Side-chain replacements in a minibinder against a DUF1499 protein

The target was a bacterial DUF1499 domain-containing protein.

Target sequence: MKWILQGLSGHHAHTDVAATDPSLRGRTYAIPFDGVWKAALKVSNKQMRGWSVLYIDDQTGVIVAEALRLLWKHKDDVRISIGLDENGQTRVDLRSTSRQGKRDWGRNRRRISSFLRLLDRELSAHPDQILNQSWVKG

Starting binder sequence: EPKFEFPDPDPDDYGKGDRMVYKQYKLAKKLLEEGKITDPYYKDFLEALIEYYEERRGELFKEYKKKE

All structures and binding effects described here were computed, and none was measured.

The first variant, G17N+Q24K+Y42R, used the starting binder as its template, the best design so far. Binder Gly17 had hydrogen-bonded to target Asp58, and binder Tyr42 to the backbone of target Asn87. In the binder's first helix, Gln24 had bonded to target Thr90 and the backbone of Phe33 and Gly88. With these replacements engineered in, the target was predicted to find the binder a far looser partner. No reliable pose emerged. Lysine cannot accept hydrogen bonds as glutamine does, which may have contributed.

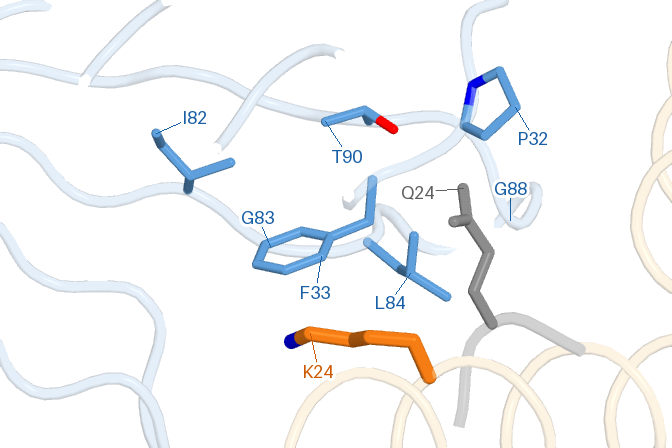
Q24K is shown with the old side chain in gray, the new in orange, and target residues including Phe33, Gly88 and Thr90 in blue. The close-ups each come from a single predicted structure, whose polar contacts are dashed; the text goes by what most predictions agree on, which may be fewer bonds.

Q24F+F45H changed the same glutamine along with Phe45, which lay in the binder's second helix against target Ala30, Ile31 and Gln89. The variant's computed affinity was far lower than the template's. The binder could not be placed with confidence, plausibly because it had lost both the glutamine's hydrogen bonds and some nonpolar packing.

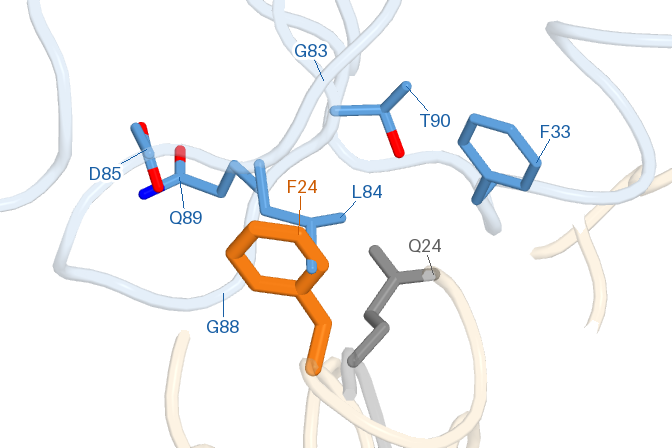
Q24F is laid onto the template's pose near target Phe33, Leu84, Gly88 and Thr90.

P9V+Y42L replaced a binder loop proline that grazed target Asp34, Gly35 and Lys38, and the tyrosine beside target Asn87. With both in place, the target was predicted to be engaged better than by the template. Val9 rested against target Asp34, Leu42 against target Asn87 and Gln89, and binder Tyr41 reached target Leu131. Improved packing may have outweighed the lost hydrogen bond, though neither replacement was tested alone. This variant became the template.

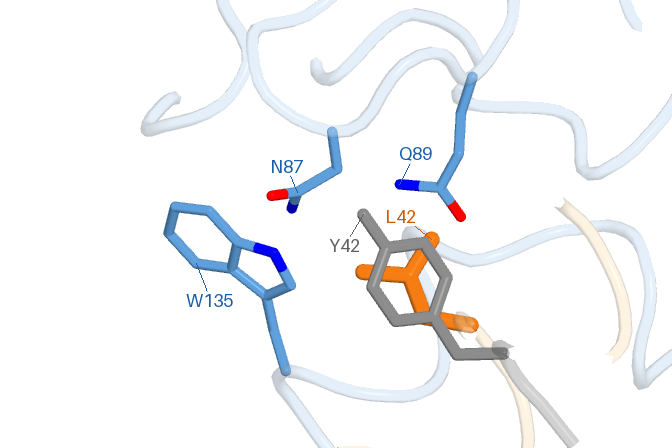
Y42L is shown with target Asn87, Gln89 and Trp135.

In F4W+D8S+L49M, the binder's loop residue Phe4 had skimmed target Ala30 and Gln129, its Asp8 backbone had bonded to target Lys38, and its helical Leu49 had touched target Pro32. The target was expected to find this an essentially unchanged partner. Trp4 leaned on target Ala30 and Met49 kept the proline contact, but binder Tyr41 left target Leu131, so gains and losses may have cancelled. The template was kept.

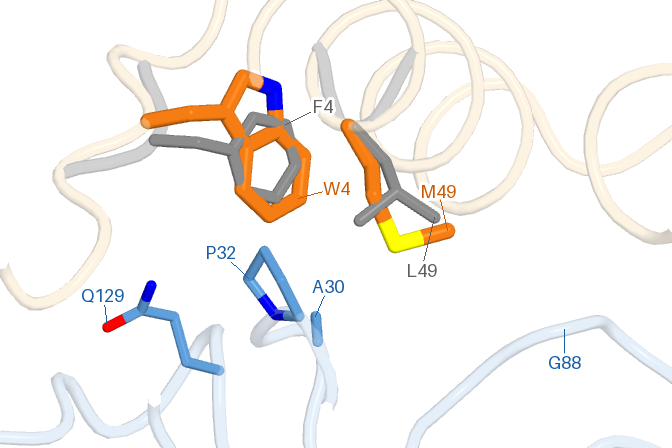
L49M and F4W are shown with target Ala30, Pro32, Gly88 and Gln129.

L42I+L46E+Y53R altered the binder's second helix. Leu42 had contacted target Asn87 and Gln89, Leu46 had brushed target Asn87 and Gly88, and Tyr53 had covered target Pro32 while bonding to the backbone of Phe33. Modelled affinity fell far below the template's. The binder shifted, none of the new residues held a steady contact, and binder Phe6 and Pro7 came off target Ile31. Losing the tyrosine and introducing charges along a packing face were both plausible causes.

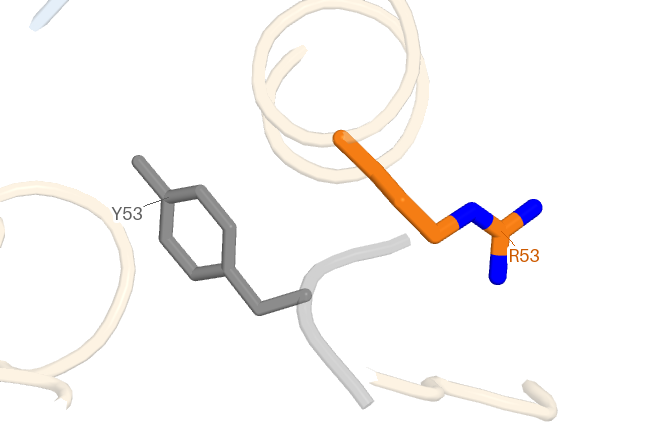
Y53R is shown with the old binder laid onto the new pose and no target residue close enough to draw.

D13F+K23Y+L42M changed binder Leu42 again, together with Asp13 and Lys23, which only grazed target Lys38 and Leu84, respectively. In the prediction, the target was engaged about as well as by the template, which was retained. Met42 preserved the leucine's contacts, Tyr23 stayed marginal, and Phe13 settled against target Trp37, Lys38 and Leu41. The contacts did not explain why this added packing brought no benefit.

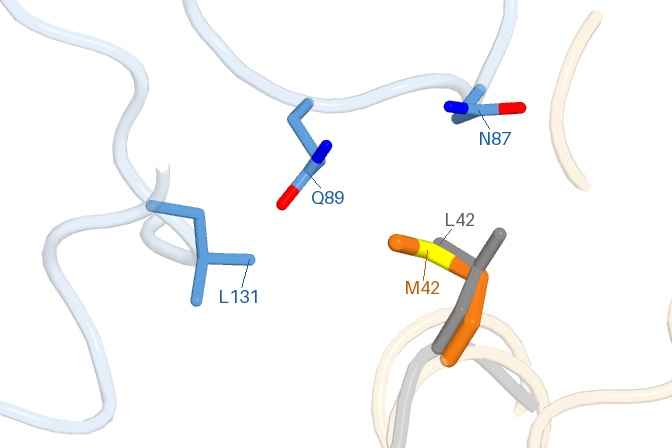
L42M is shown with target Asn87, Gln89 and Leu131.

D8E+V21N+Y52W involved binder Asp8, beside target Lys38; binder Val21, against target Asp34; and binder Tyr52, which touched target Pro32 and hydrogen-bonded to Asp34. The target was predicted to find this a much looser partner. No dependable pose remained. Tryptophan is bulkier than tyrosine and lacks its hydroxyl, so it may have fitted poorly, but the other replacements could have shared the blame.

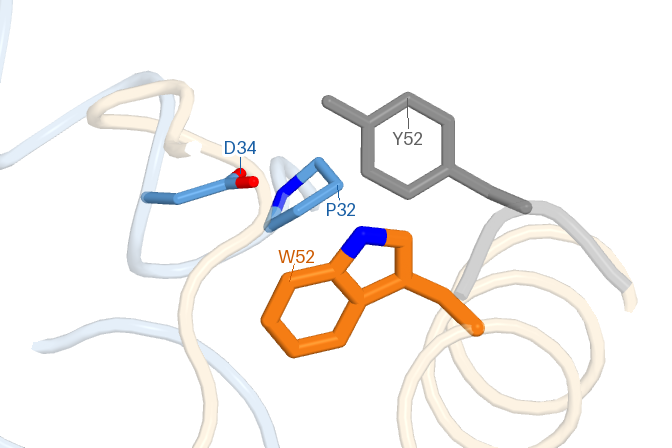
Y52W is laid onto the template's pose beside target Pro32 and Asp34.

K16S+F45Y+L49V replaced a binder loop lysine at the fringe of target Trp37 and Asp58, the phenylalanine on target Ala30, Ile31 and Gln89, and the leucine on target Pro32. Computed affinity seemed about the same as the template's, and nothing was carried forward. Tyr45 kept the ring's packing and added hydrogen bonds to the backbone of target Ile31 and Gly88, while the shorter Val49 scarcely reached the proline. These effects may have offset each other.

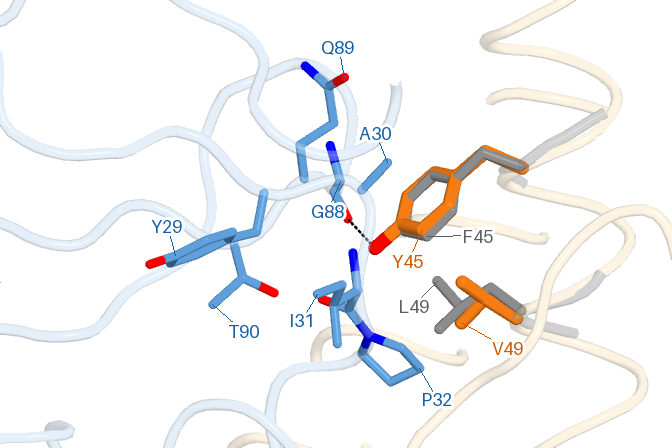
F45Y and L49V are shown with target residues including Ala30, Ile31, Pro32 and Gly88.

D12N+F45Y+I50V paired the same tyrosine with changes at binder Asp12 and Ile50, neither of which had a lasting target contact. With these in place, modelled engagement roughly matched the template's, so the template stayed. Asn12 and Val50 remained off the interface, and Tyr45 again bonded to the backbone of target Gly88. A hydroxyl gives up water to form such a bond, which could explain the lack of net gain.

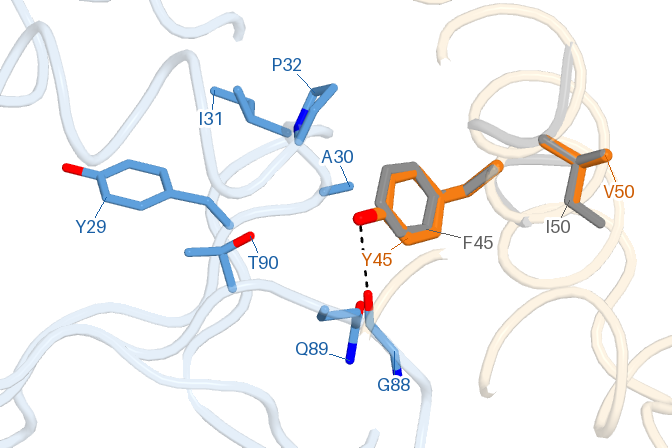
F45Y and I50V are shown with target residues including Ala30, Ile31, Gly88 and Gln89.

V9D+G15N changed two binder loop residues: Val9, which lay against target Asp34, and Gly15, which skimmed target Asp58. The target was expected to find the binder much the same partner, and the template was kept. Asp9 made no stable contact, Asn15 remained peripheral, and binder Met20 gained target Gln59. The valine's packing therefore appeared dispensable.

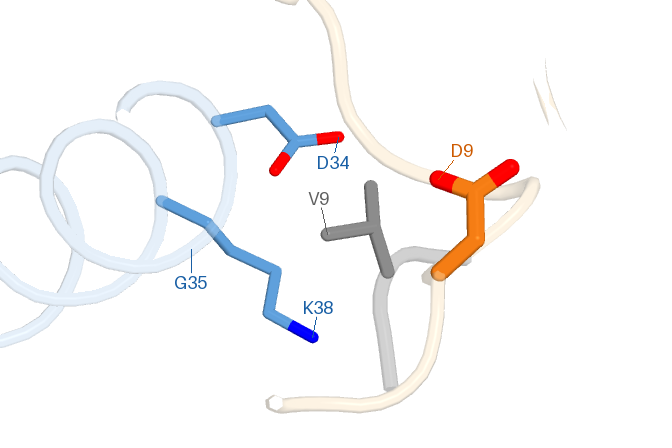
V9D is shown with target Asp34, Gly35 and Lys38.

F6W+L42F enlarged binder Phe6, a loop residue on target Ile31 and Pro32, and binder Leu42, on target Asn87 and Gln89. Predicted affinity was about level with that of the template, which stayed. Trp6 held the proline but lost the isoleucine, while Phe42 additionally reached target Val136. The binder's loop gained other contacts as its Tyr41 lost target Leu131, suggesting that the extra bulk mostly redistributed packing.

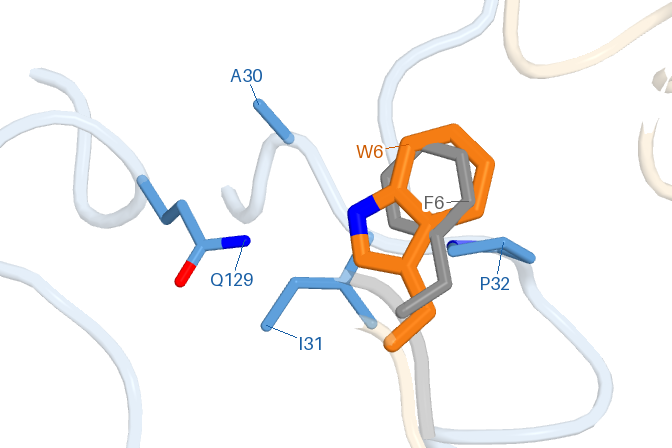
F6W is shown with target Ala30, Ile31, Pro32 and Gln129.

G17Y+M20E+F45K replaced the binder glycine bonded to target Asp58, the first-helix methionine nestled against target Phe33, Gly83 and Leu84, and the phenylalanine on target Ala30, Ile31 and Gln89. The target was predicted to be engaged far worse than by the template. No trustworthy pose was found. Charged groups are costly to bury against nonpolar surfaces, a likely reason here, although losing the flexible glycine could also have mattered.

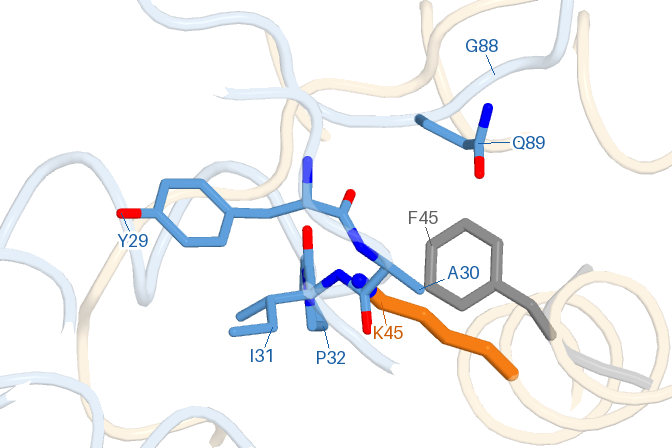
F45K is laid onto the template's pose near target Ala30, Ile31 and Gln89.

V21A+F45Y+R56Q combined the tyrosine replacement with changes at binder Val21, against target Asp34, and binder Arg56, which lacked a steady contact. By computation, the target found this a nearly unchanged partner, and the template stood. Ala21 barely reached the target, Gln56 stayed clear, and Tyr45 bonded to target Gly88 once more. Target Asp34 lost its hydrogen bond with binder Tyr52 but gained one, through its backbone, with binder Tyr53, perhaps an even trade.

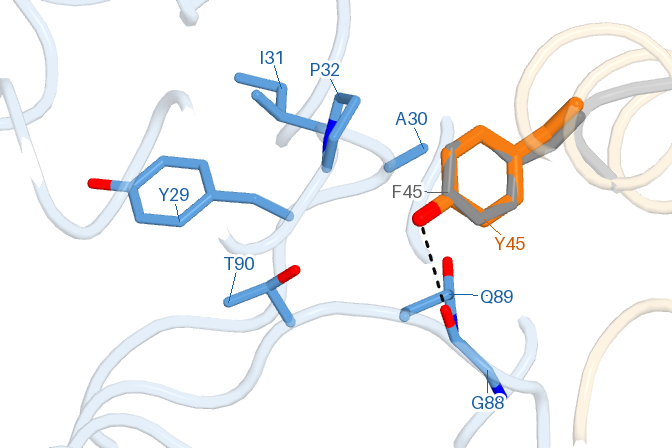
F45Y is shown with target residues including Ala30, Ile31, Gly88 and Gln89.

K16S+V21A+L27K changed the binder's peripheral Lys16, its Val21 beside target Asp34, and its first-helix Leu27, which rested on target Gly88. The variant's predicted affinity was higher than the template's. Lys27 lay along target Glu86 and Gly88 and hydrogen-bonded to the backbone of Asp85, while Ser16 and Ala21 made only glancing contacts. Lysine plausibly suited this acidic stretch by offering a long carbon chain with a positive tip. The other two replacements had appeared in neutral variants, which pointed toward L27K without isolating it. All three entered the new template.

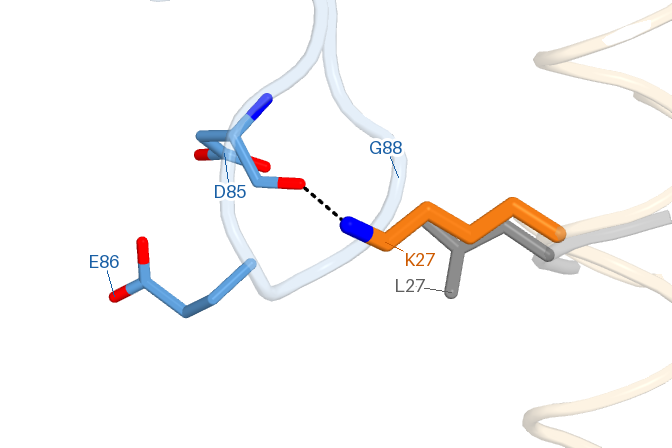
L27K is shown with target Asp85, Glu86 and Gly88.

L49V+R57Y altered two second-helix binder residues: Leu49, on target Pro32, and Arg57, which formed a salt bridge with target Asp34. With both replaced, the target was modelled as engaged about as well as by the template, which was kept. Val49 still met the proline, and Tyr57 lay against the aspartate and hydrogen-bonded to it. A neutral donor could apparently stand in for the charge.

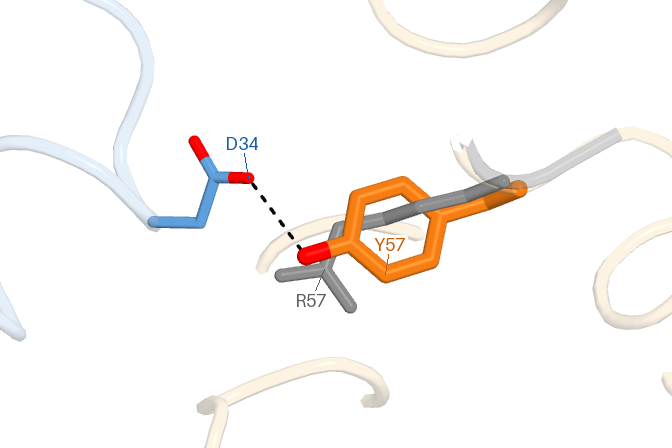
R57Y is shown with target Asp34.

D8E+E54D exchanged acidic side chains at binder Asp8, now only brushing target Lys38, and binder Glu54, away from the interface. The target was expected to find this an equivalent partner, and the template remained. Neither new residue made a persistent contact. Binder Tyr52 and Arg57 lost some contact with target Asp34, suggesting that this part of the interface had some slack.

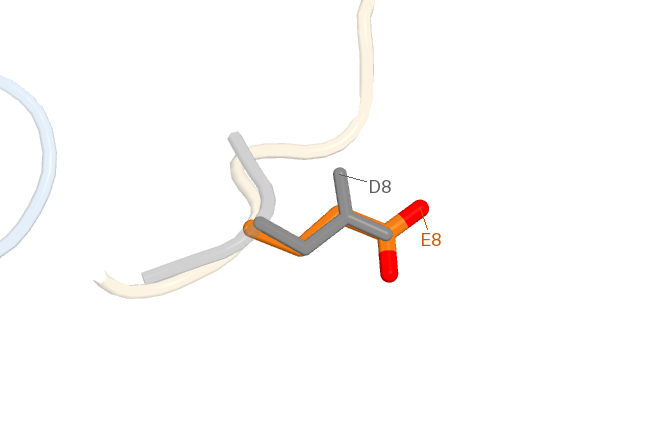
D8E is shown with no target residue close enough to draw.

L60I+K65A changed two residues late in the binder's second helix, neither in regular contact with the target. Computed affinity was about the same as the template's, so neither replacement was adopted. The new side chains also stayed clear of the target, which probably explained the result.

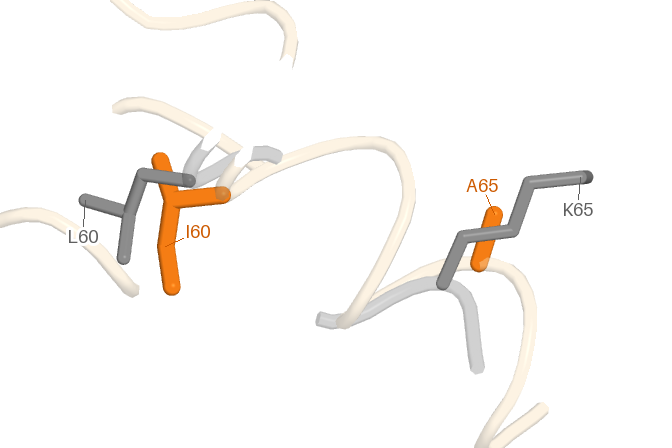
L60I and K65A are shown with no target residue close enough to draw.

M20E+L42M+Y53A replaced binder Met20, against target Phe33, Gln59, Gly83 and Leu84; binder Leu42, against target Asn87 and Gln89; and binder Tyr53, which covered target Pro32 and bonded to the backbone of Phe33 and Asp34. With these in place, predicted engagement was far worse than the template's. No convincing pose emerged. Since L42M had been tolerated earlier, the likelier causes were the charge at position 20, the loss of the tyrosine, or both.

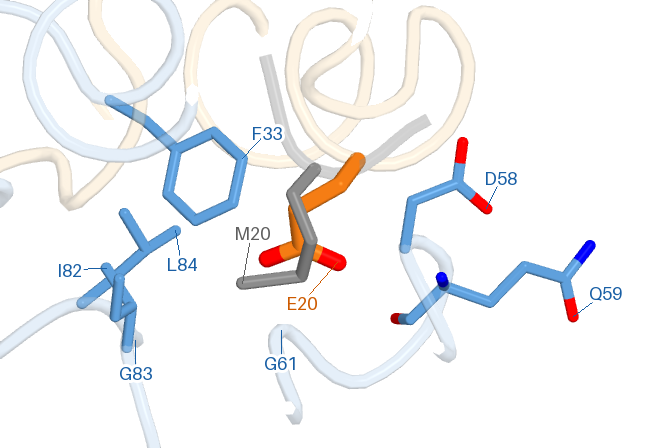
M20E is laid onto the template's pose near target Phe33, Gln59, Gly83 and Leu84.

The best design overall was P9V+K16S+V21A+L27K+Y42L, which had a confidently modelled interface and was predicted to bind better than the starting binder.

Final binder sequence: EPKFEFPDVDPDDYGSGDRMAYKQYKKAKKLLEEGKITDPYLKDFLEALIEYYEERRGELFKEYKKKE

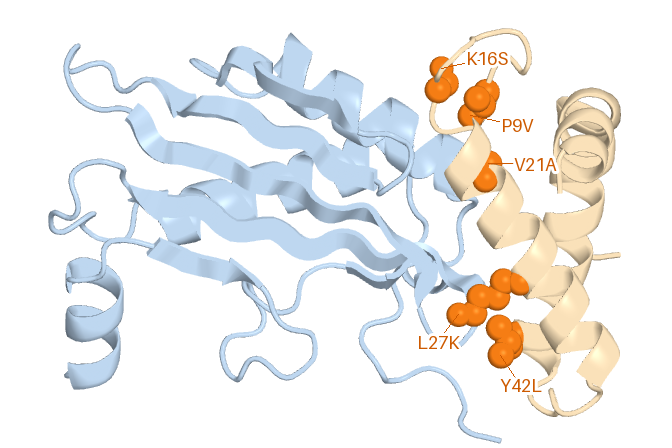
The final complex is shown with the target in pale blue, the binder in pale orange, and side chains that differ from the start as orange spheres.

Taken together, the predictions favored nonpolar cover for the target's stretch from Ala30 to Phe33, supplied by binder Phe6, Pro7, Met20, Phe45, Leu49, Tyr52 and Tyr53. They also favored keeping the polar groups within that packing: the amide of binder Gln24, which linked target Phe33, Gly88 and Thr90, and the hydroxyl of binder Tyr53. Along target Asp85 to Gln89, the improved designs carried leucine at binder position 42 and then lysine at 27, though each arrived with other replacements. Methionine or phenylalanine at 42, tyrosine at 45, methionine or valine at 49, and tyrosine at 57 were tolerated without predicted gain.

The predictions disfavored variants that put a charge at binder position 20, replaced Gln24 or Tyr53, or put histidine or lysine at 45, as well as the variant combining Asn21 with Trp52. Each of these came from several simultaneous replacements, so individual blame remained an inference. Extra loop contacts and changes away from the interface generally offered little predicted benefit.